Client: What is the target, and where does the binder sit?

Consultant: It is FliS, a flagellar secretion chaperone from Gammaproteobacteria. The site is a largely helical surface that mixes nonpolar and charged side chains.

Client: Here is the target sequence: MTRKGALQQYRQIGAQSAVTGANPHRLIQMLLEGVLEKIAVAKGAMARNDVTQKCTHISGAINIVDGLQSSLNHDQGGEIAANLDRLYDYVVRRLLEANLYNDGAMLEEVTYLLNEVKKGWDAISTAHSPMAYESSGTASIPPTSSR

And here is the starting 70-residue minibinder: DEESRAKRRAITRIILELTEYLQENPEEEPDDEKKKIKKFIERLLKALKKGDITVEELLELIKEFFAIFA

Here is the predicted structure of the unmutated complex.
Amino acid sequence: MTRKGALQQYRQIGAQSAVTGANPHRLIQMLLEGVLEKIAVAKGAMARNDVTQKCTHISGAINIVDGLQSSLNHDQGGEIAANLDRLYDYVVRRLLEANLYNDGAMLEEVTYLLNEVKKGWDAISTAHSPMAYESSGTASIPPTSSR
Amino acid sequence: DEESRAKRRAITRIILELTEYLQENPEEEPDDEKKKIKKFIERLLKALKKGDITVEELLELIKEFFAIFA
């Protein structure tokens, strides 16, 4: 397992999003979906005593959380960025503990916490309405939803 | 800050690697080395929870790690 590989995956996602025009809000949604998926796979592997798959997917989940944490805008995010930063620190610790003790309930706790973050993130998009077109990008290519 | 975050990432990676090492070679009766490794991991987890990891604490953790395999 190499840290370089996980970091390259985050960089590849960022580059692909810039090329495809995916907005930053959607990128965070994809990261949250990805970490939840890796935790689910790790939980199944843990139940089967598949150490290699469990550790691989726990490590992958932590890599994604690290990316979410590194993406926080502390300069403009204020208190919410600080609160998310502390939450992500806890999530990483809990994943490490779940991995060490083979404790599926700790994985369920992390899943719950990340789902609550995802609900809040998704609601921001819903509360703004899909009026990214109100930013008056082009009607034909709405990647101008840079908001 | 960024330096503190880098220290936490380094400790996280050590815990991940040691946990996998400990669990890939299971023994019904863990030997002395594996017991030391598990306690070291638990100490690293406590350091992460504490939050403010000094350079001296990090160095001592590194020395303890090497002592396990000496």
């Amino acid at each position: 397992m190499t840290r370089k590989g996980a970091l390259q995956q985050y960089r590849q996602i960022g580059a692909q999003s810039a090329v495809t025009g995916a907005n930053p809000h959607r990128l965070i949604q994809m990261l949250l979906e990805g970490v939840l998926e890796k935790i689910a796979v790790a939980k199944g592997a843990m139940a089967r005593n598949d150490v290699t798959q469990k550790c691989t997917h726990i490590s992958g989940a932590i890599n994604i959380v690290d990316g979410l944490q590194s993406s926080l805008n502390h300069d403009q995010g204020g208190e919410i960025a600080a609160n998310l930063d502390r939450l992500y620190d806890y999530v990483v610790r809990r994943l490490l503990e779940a991995n060490l003790y083979n404790d599926g309930a700790m994985l369920e706790e992390v899943t719950y916490l990340l789902n609550e973050v995802k609900k809040g993130w998704d609601a921001i998009s819903t509360a703004h309405s899909p009026m990214a077109y109100e930013s008056s990008g082009t009607a034909s290519i709405p990647p101008t939803s840079s908001r | 800050d960024e330096e503190s975050r880098a220290k936490r990432r380094a400790i996280t990676r050590i815990i991940l690697e040691l946990t996998e090492y400990l669990q890939e070679n299971p023994e019904e009766e863990p030997d002395d080395e594996k017991k030391k490794i598990k306690k070291f991991i638990e100490r690293l987890l406590k350091a992460l929870k504490k939050g403010d990891i000094t350079v001296e604490e990090l160095l001592e953790l590194i020395k303890e790690f090497f002592a396990i395999f000496a």

Consultant: All the structures and effects I describe are computed predictions, so real binding may differ. Each step is compared with the parent, meaning the best design so far.

Client: What does I15L in the binder's first helix do?

Consultant: It is predicted to bind worse. Binder I15 rests against target L96, and with leucine the binder has no reliable placement. Both side chains are nonpolar and equal in size, so the position of the branch probably matters.

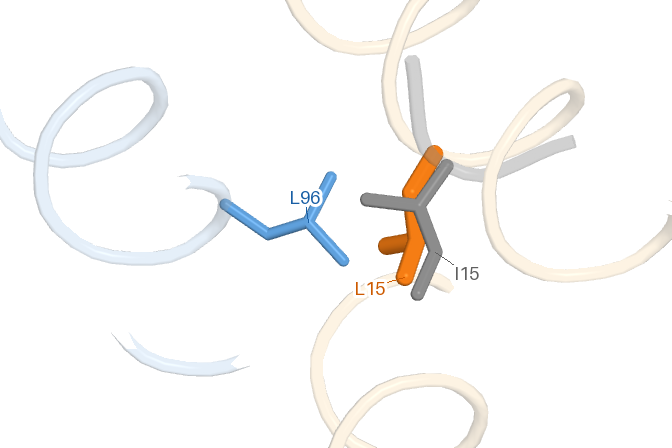
Binder mutation I15L beside target L96, with the old side chain gray, the new one orange and the target blue. Dashes in these pictures mark polar contacts in a single prediction; the description keeps to bonds found in a majority of the models.

Client: And I15F, at the same position?

Consultant: Predicted affinity is lower here too. An aromatic ring replaces the isoleucine against target L96, and the complex becomes uncertain. Being hydrophobic seems insufficient without the matching shape, and I15 stays.

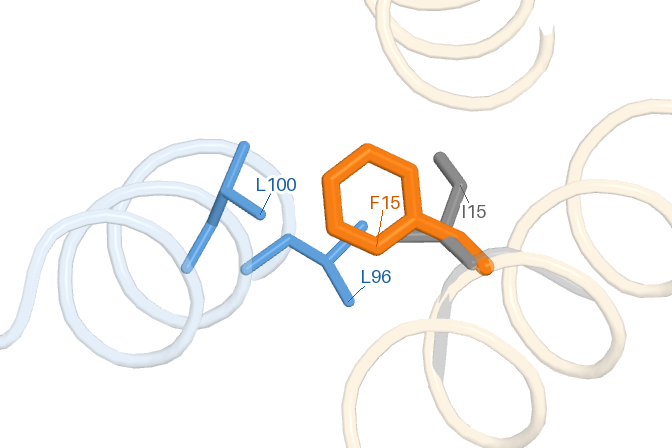
Binder mutation I15F with target L96 and L100.

Client: What about R9K in the first helix with E42V in the second?

Consultant: Predicted binding is about the same, so neither is kept. Lysine preserves the positive charge and the salt bridge to target D66. Valine gives up binder E42's hydrogen bond to target Y101 and only grazes L100 and Y101, which suggests that bond is dispensable.

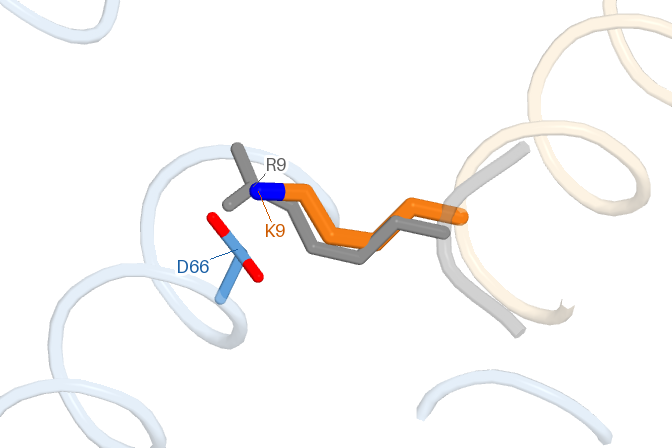
Binder mutation R9K with target D66.

Client: How does I41Y in the second helix fare?

Consultant: It is expected to be a much weaker binder. Binder I41 lies against target L100, whereas the tyrosine variant finds no dependable binding position. A large ring with a polar tip may not fit this aliphatic contact.

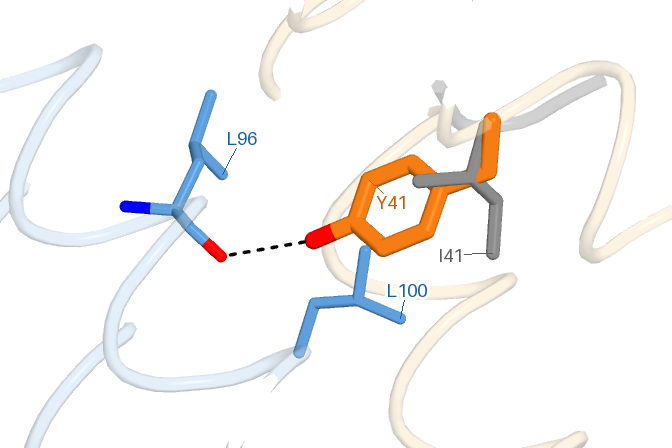
Binder mutation I41Y with target L96 and L100.

Client: And T12Y in the first helix together with I41W?

Consultant: The pair is predicted to destabilize the complex greatly. Binder T12 nestles against target I62 and L96, and binder I41 against target L100. With two bulky rings there, no clear arrangement emerges. Crowding is plausible, though I can't divide the blame.

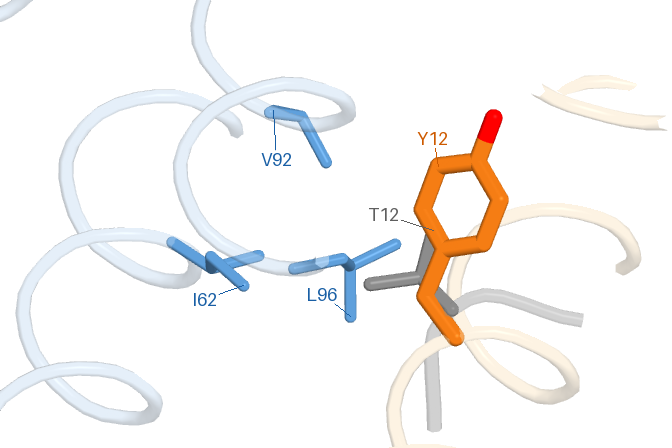
Binder mutation T12Y with target I62, V92 and L96.

Client: What follows from R8Q in the first helix and E27G in a loop?

Consultant: Predicted affinity hardly moves, and the parent stays. Binder R8 forms a salt bridge with target D89, which neutral glutamine merely brushes. Binder position 27 has no lasting target contact either way. That salt bridge appears not to be essential.

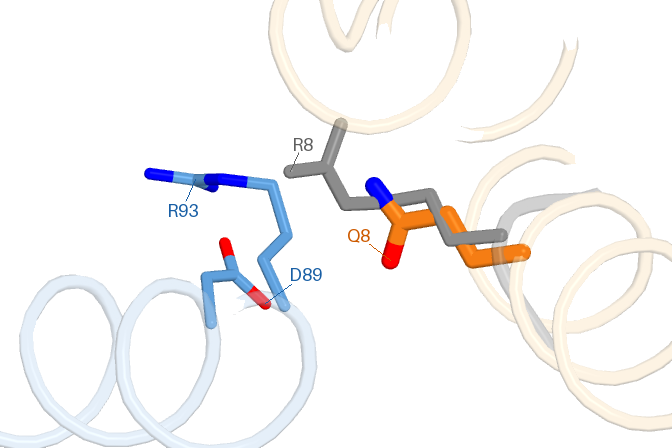
Binder mutation R8Q with target D89 and R93.

Client: What does T19V in the first helix do?

Consultant: It is predicted to bind about as well, and is not carried forward. Valine has nearly threonine's shape and meets the same target residues, N99 and L100, so the hydroxyl seems to add little.

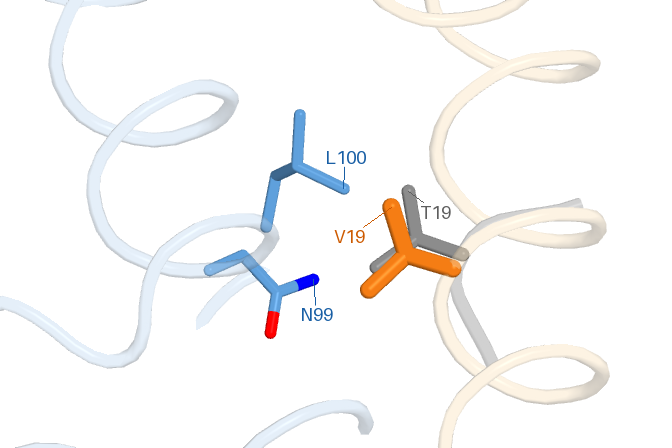
Binder mutation T19V with target N99 and L100.

Client: How about R5K in the first helix with L45V in the second?

Consultant: This variant is predicted to bind more weakly. In the parent, binder R5 pairs with target D85, and binder L45 leans on target L96 and E97. The variant can't be placed with confidence. Both replacements are shorter and might fall short of their partners, but neither is tried alone.

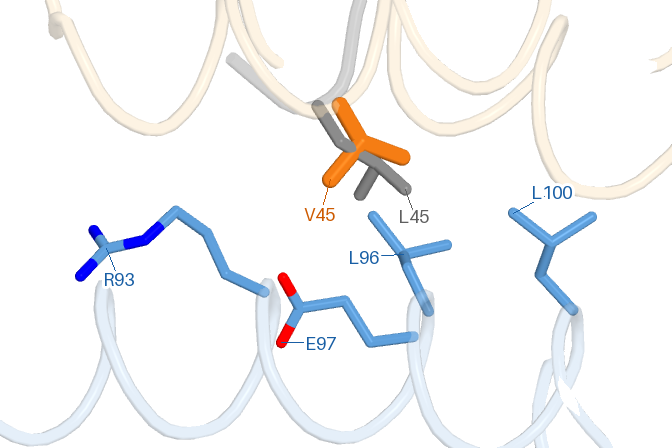
Binder mutation L45V with target R93, L96, E97 and L100.

Client: And K49D, in the loop after the second helix?

Consultant: It is predicted to bind far more tightly, and becomes the parent. Binder K49 lies against target R93, putting two positive charges together. Aspartate keeps the contact and adds a salt bridge, which is the likely reason. Elsewhere, binder R8 now presses against target D89, and V55 in the binder's third helix meets target Y90 and L113.

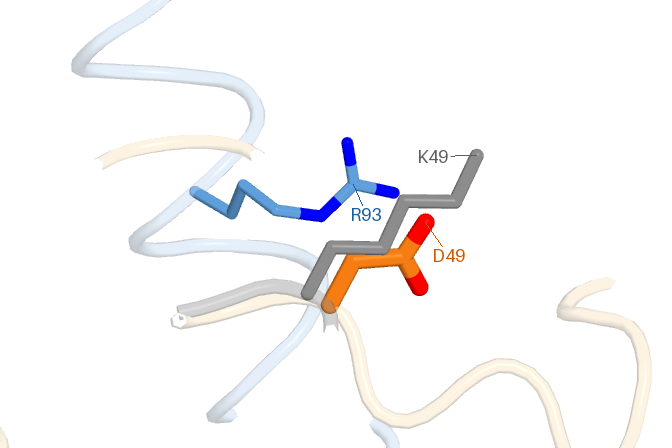
Binder mutation K49D with target R93.

Client: What do F65Y and F69M in the third helix do?

Consultant: They are predicted to destabilize the complex, so the K49D parent stays. Binder F65 touches target I80 and M131, while binder F69 touches target I124, H128 and M131. Neither replacement holds a steady contact. Binder V55 also loses its partners, and binder L58 leaves target N83. This mostly nonpolar patch may prefer plain phenyl rings to an added hydroxyl or a flexible chain.

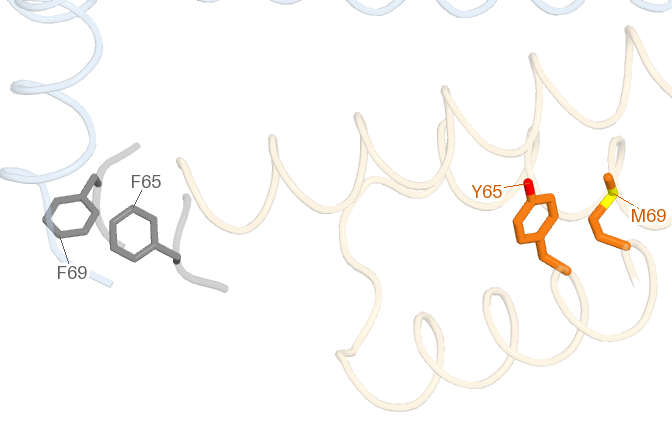
Binder mutations F69M and F65Y, with the old binder laid onto the new pose.

Client: What about T19H and E20I, neighbours in the first helix?

Consultant: Predicted affinity is much lower. Binder T19 sits against target N99 and L100, and binder E20 against target C55, but the variant has no trustworthy placement. Histidine may be too large where valine is tolerated, although E20I could also be responsible.

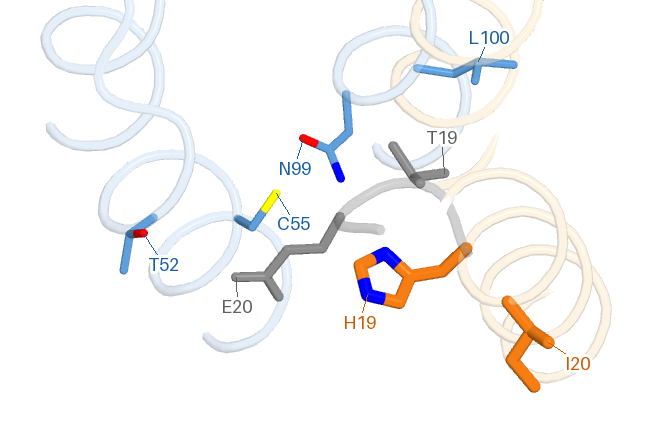
Binder mutations T19H and E20I with target T52, C55, N99 and L100, the variant laid onto the earlier design's pose.

Client: And L45E with A70P at the binder's C-terminus?

Consultant: This step is predicted to bind far worse. The parent sets binder L45 against target L96 and E97, and binder A70 against target A123, while the variant's contacts are uncertain. Glutamate would bring a negative charge beside a leucine and another glutamate, a likely mismatch, though proline may contribute.

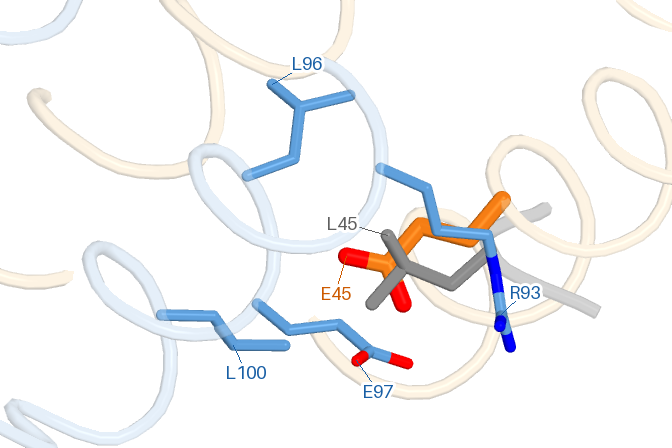
Binder mutation L45E with target R93, L96, E97 and L100.

Client: How does T19Y with D49E fare?

Consultant: A much weaker binder is expected, with no well-defined complex. Tyrosine may crowd target N99 and L100, where threonine fits. Glutamate keeps binder D49's charge, but its extra length could disturb the salt bridge to target R93. This step can't separate the two.

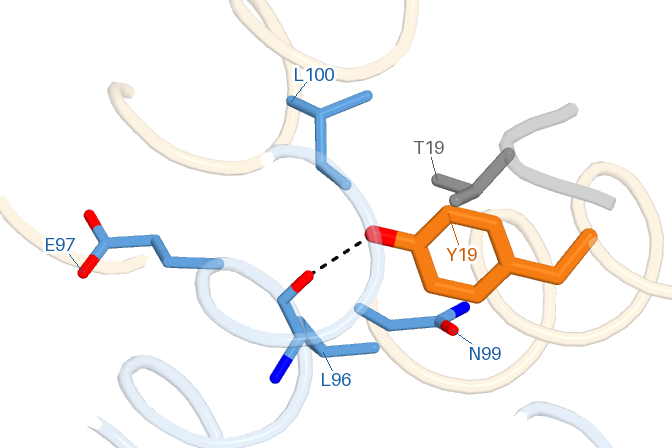
Binder mutation T19Y with target L96, E97, N99 and L100.

Client: What does I15A do?

Consultant: It is predicted to bind much more weakly. Alanine scarcely reaches target L96, which isoleucine sits against, and binder V55 and L58 lose contacts with target Y90, L113 and N83. Taken with leucine and phenylalanine, this suggests the position needs both isoleucine's bulk and its shape.

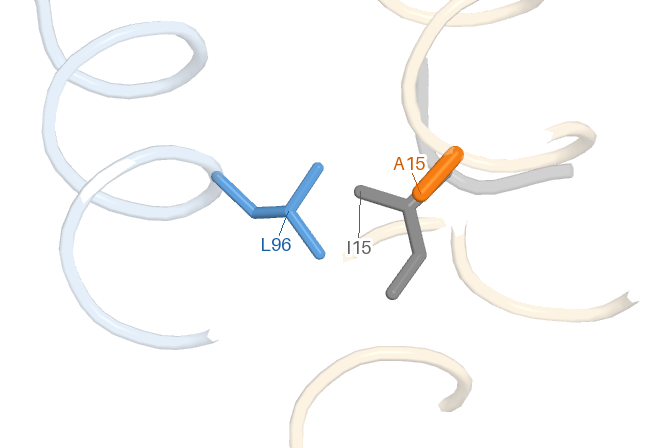
Binder mutation I15A with target L96.

Client: And L59F with F66A in the third helix?

Consultant: Predicted affinity is essentially unchanged, and neither is kept. Binder L59 meets target Y112 and E116, and binder F66 meets target G120, W121 and I124. The replacements hold none of these contacts, and binder V55 and L58 again lose theirs. The contacts don't explain why this costs so little.

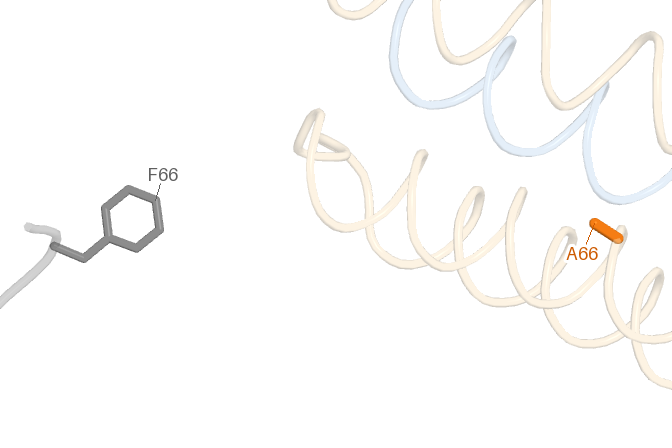
Binder mutation F66A, with the old binder laid onto the new pose.

Client: What about E20Y and E24K in the first helix?

Consultant: The pair is predicted to bind better, and becomes the parent. Binder E20 touches only target C55, whereas tyrosine spreads over V51, T52 and C55 and hydrogen-bonds to T52. Binder E24 just skims target V51, while lysine hydrogen-bonds to target T52. Wider packing and the new bonds probably help, but neither mutation can take the credit alone.

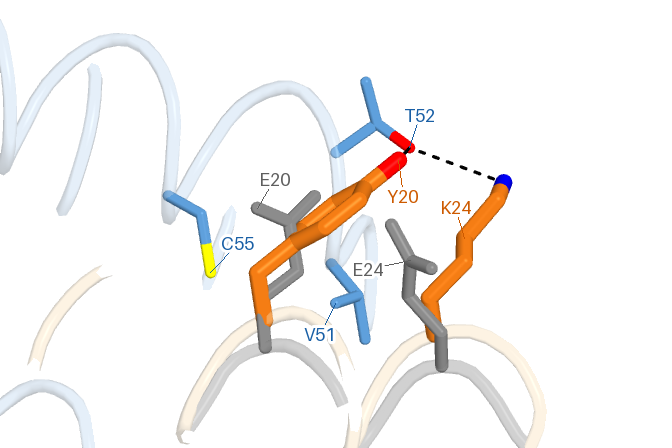
Binder mutations E20Y and E24K with target V51, T52 and C55.

Client: Which design is best overall?

Consultant: The one carrying E20Y, E24K and K49D, which has a confidently modelled interface and is predicted to bind far better than the start. Its sequence is: DEESRAKRRAITRIILELTYYLQKNPEEEPDDEKKKIKKFIERLLKALDKGDITVEELLELIKEFFAIFA

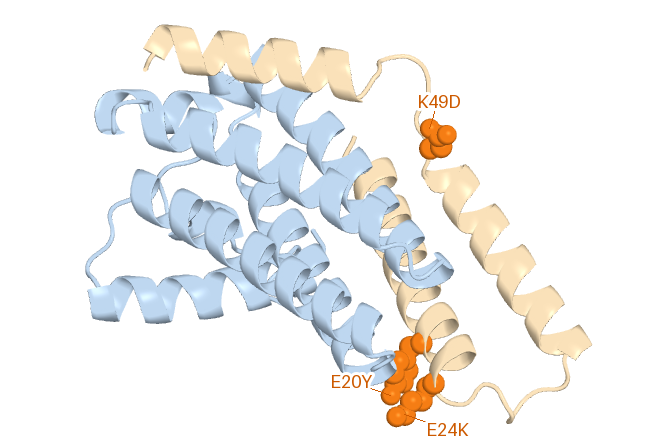
The whole final complex, with the target pale blue, the binder pale orange and the side chains that differ from the start as orange spheres.

Client: So what does this target want from a binder?

Consultant: The predictions favor closely fitted side chains around target L96 and L100. That means isoleucine at binder positions 15 and 41, and a compact threonine or valine at 19. Binder T12 and L45 also look worth keeping, though that evidence comes from paired mutations.

Around this core, they favor aspartate at binder position 49, facing target R93, and binder Y20 with K24 near target T52. The third helix adds nonpolar contacts of less certain value: changing binder F65 and F69 together lowers predicted affinity, while changing L59 and F66 does not. The polar contacts of binder R8 and E42 seem more forgiving.

They argue against reshaping or shrinking binder I15, placing a positive charge against target R93, and putting an aromatic ring at binder position 41. With less certainty, they also discourage rings at binder positions 12 and 19, and a shorter or acidic side chain at 45.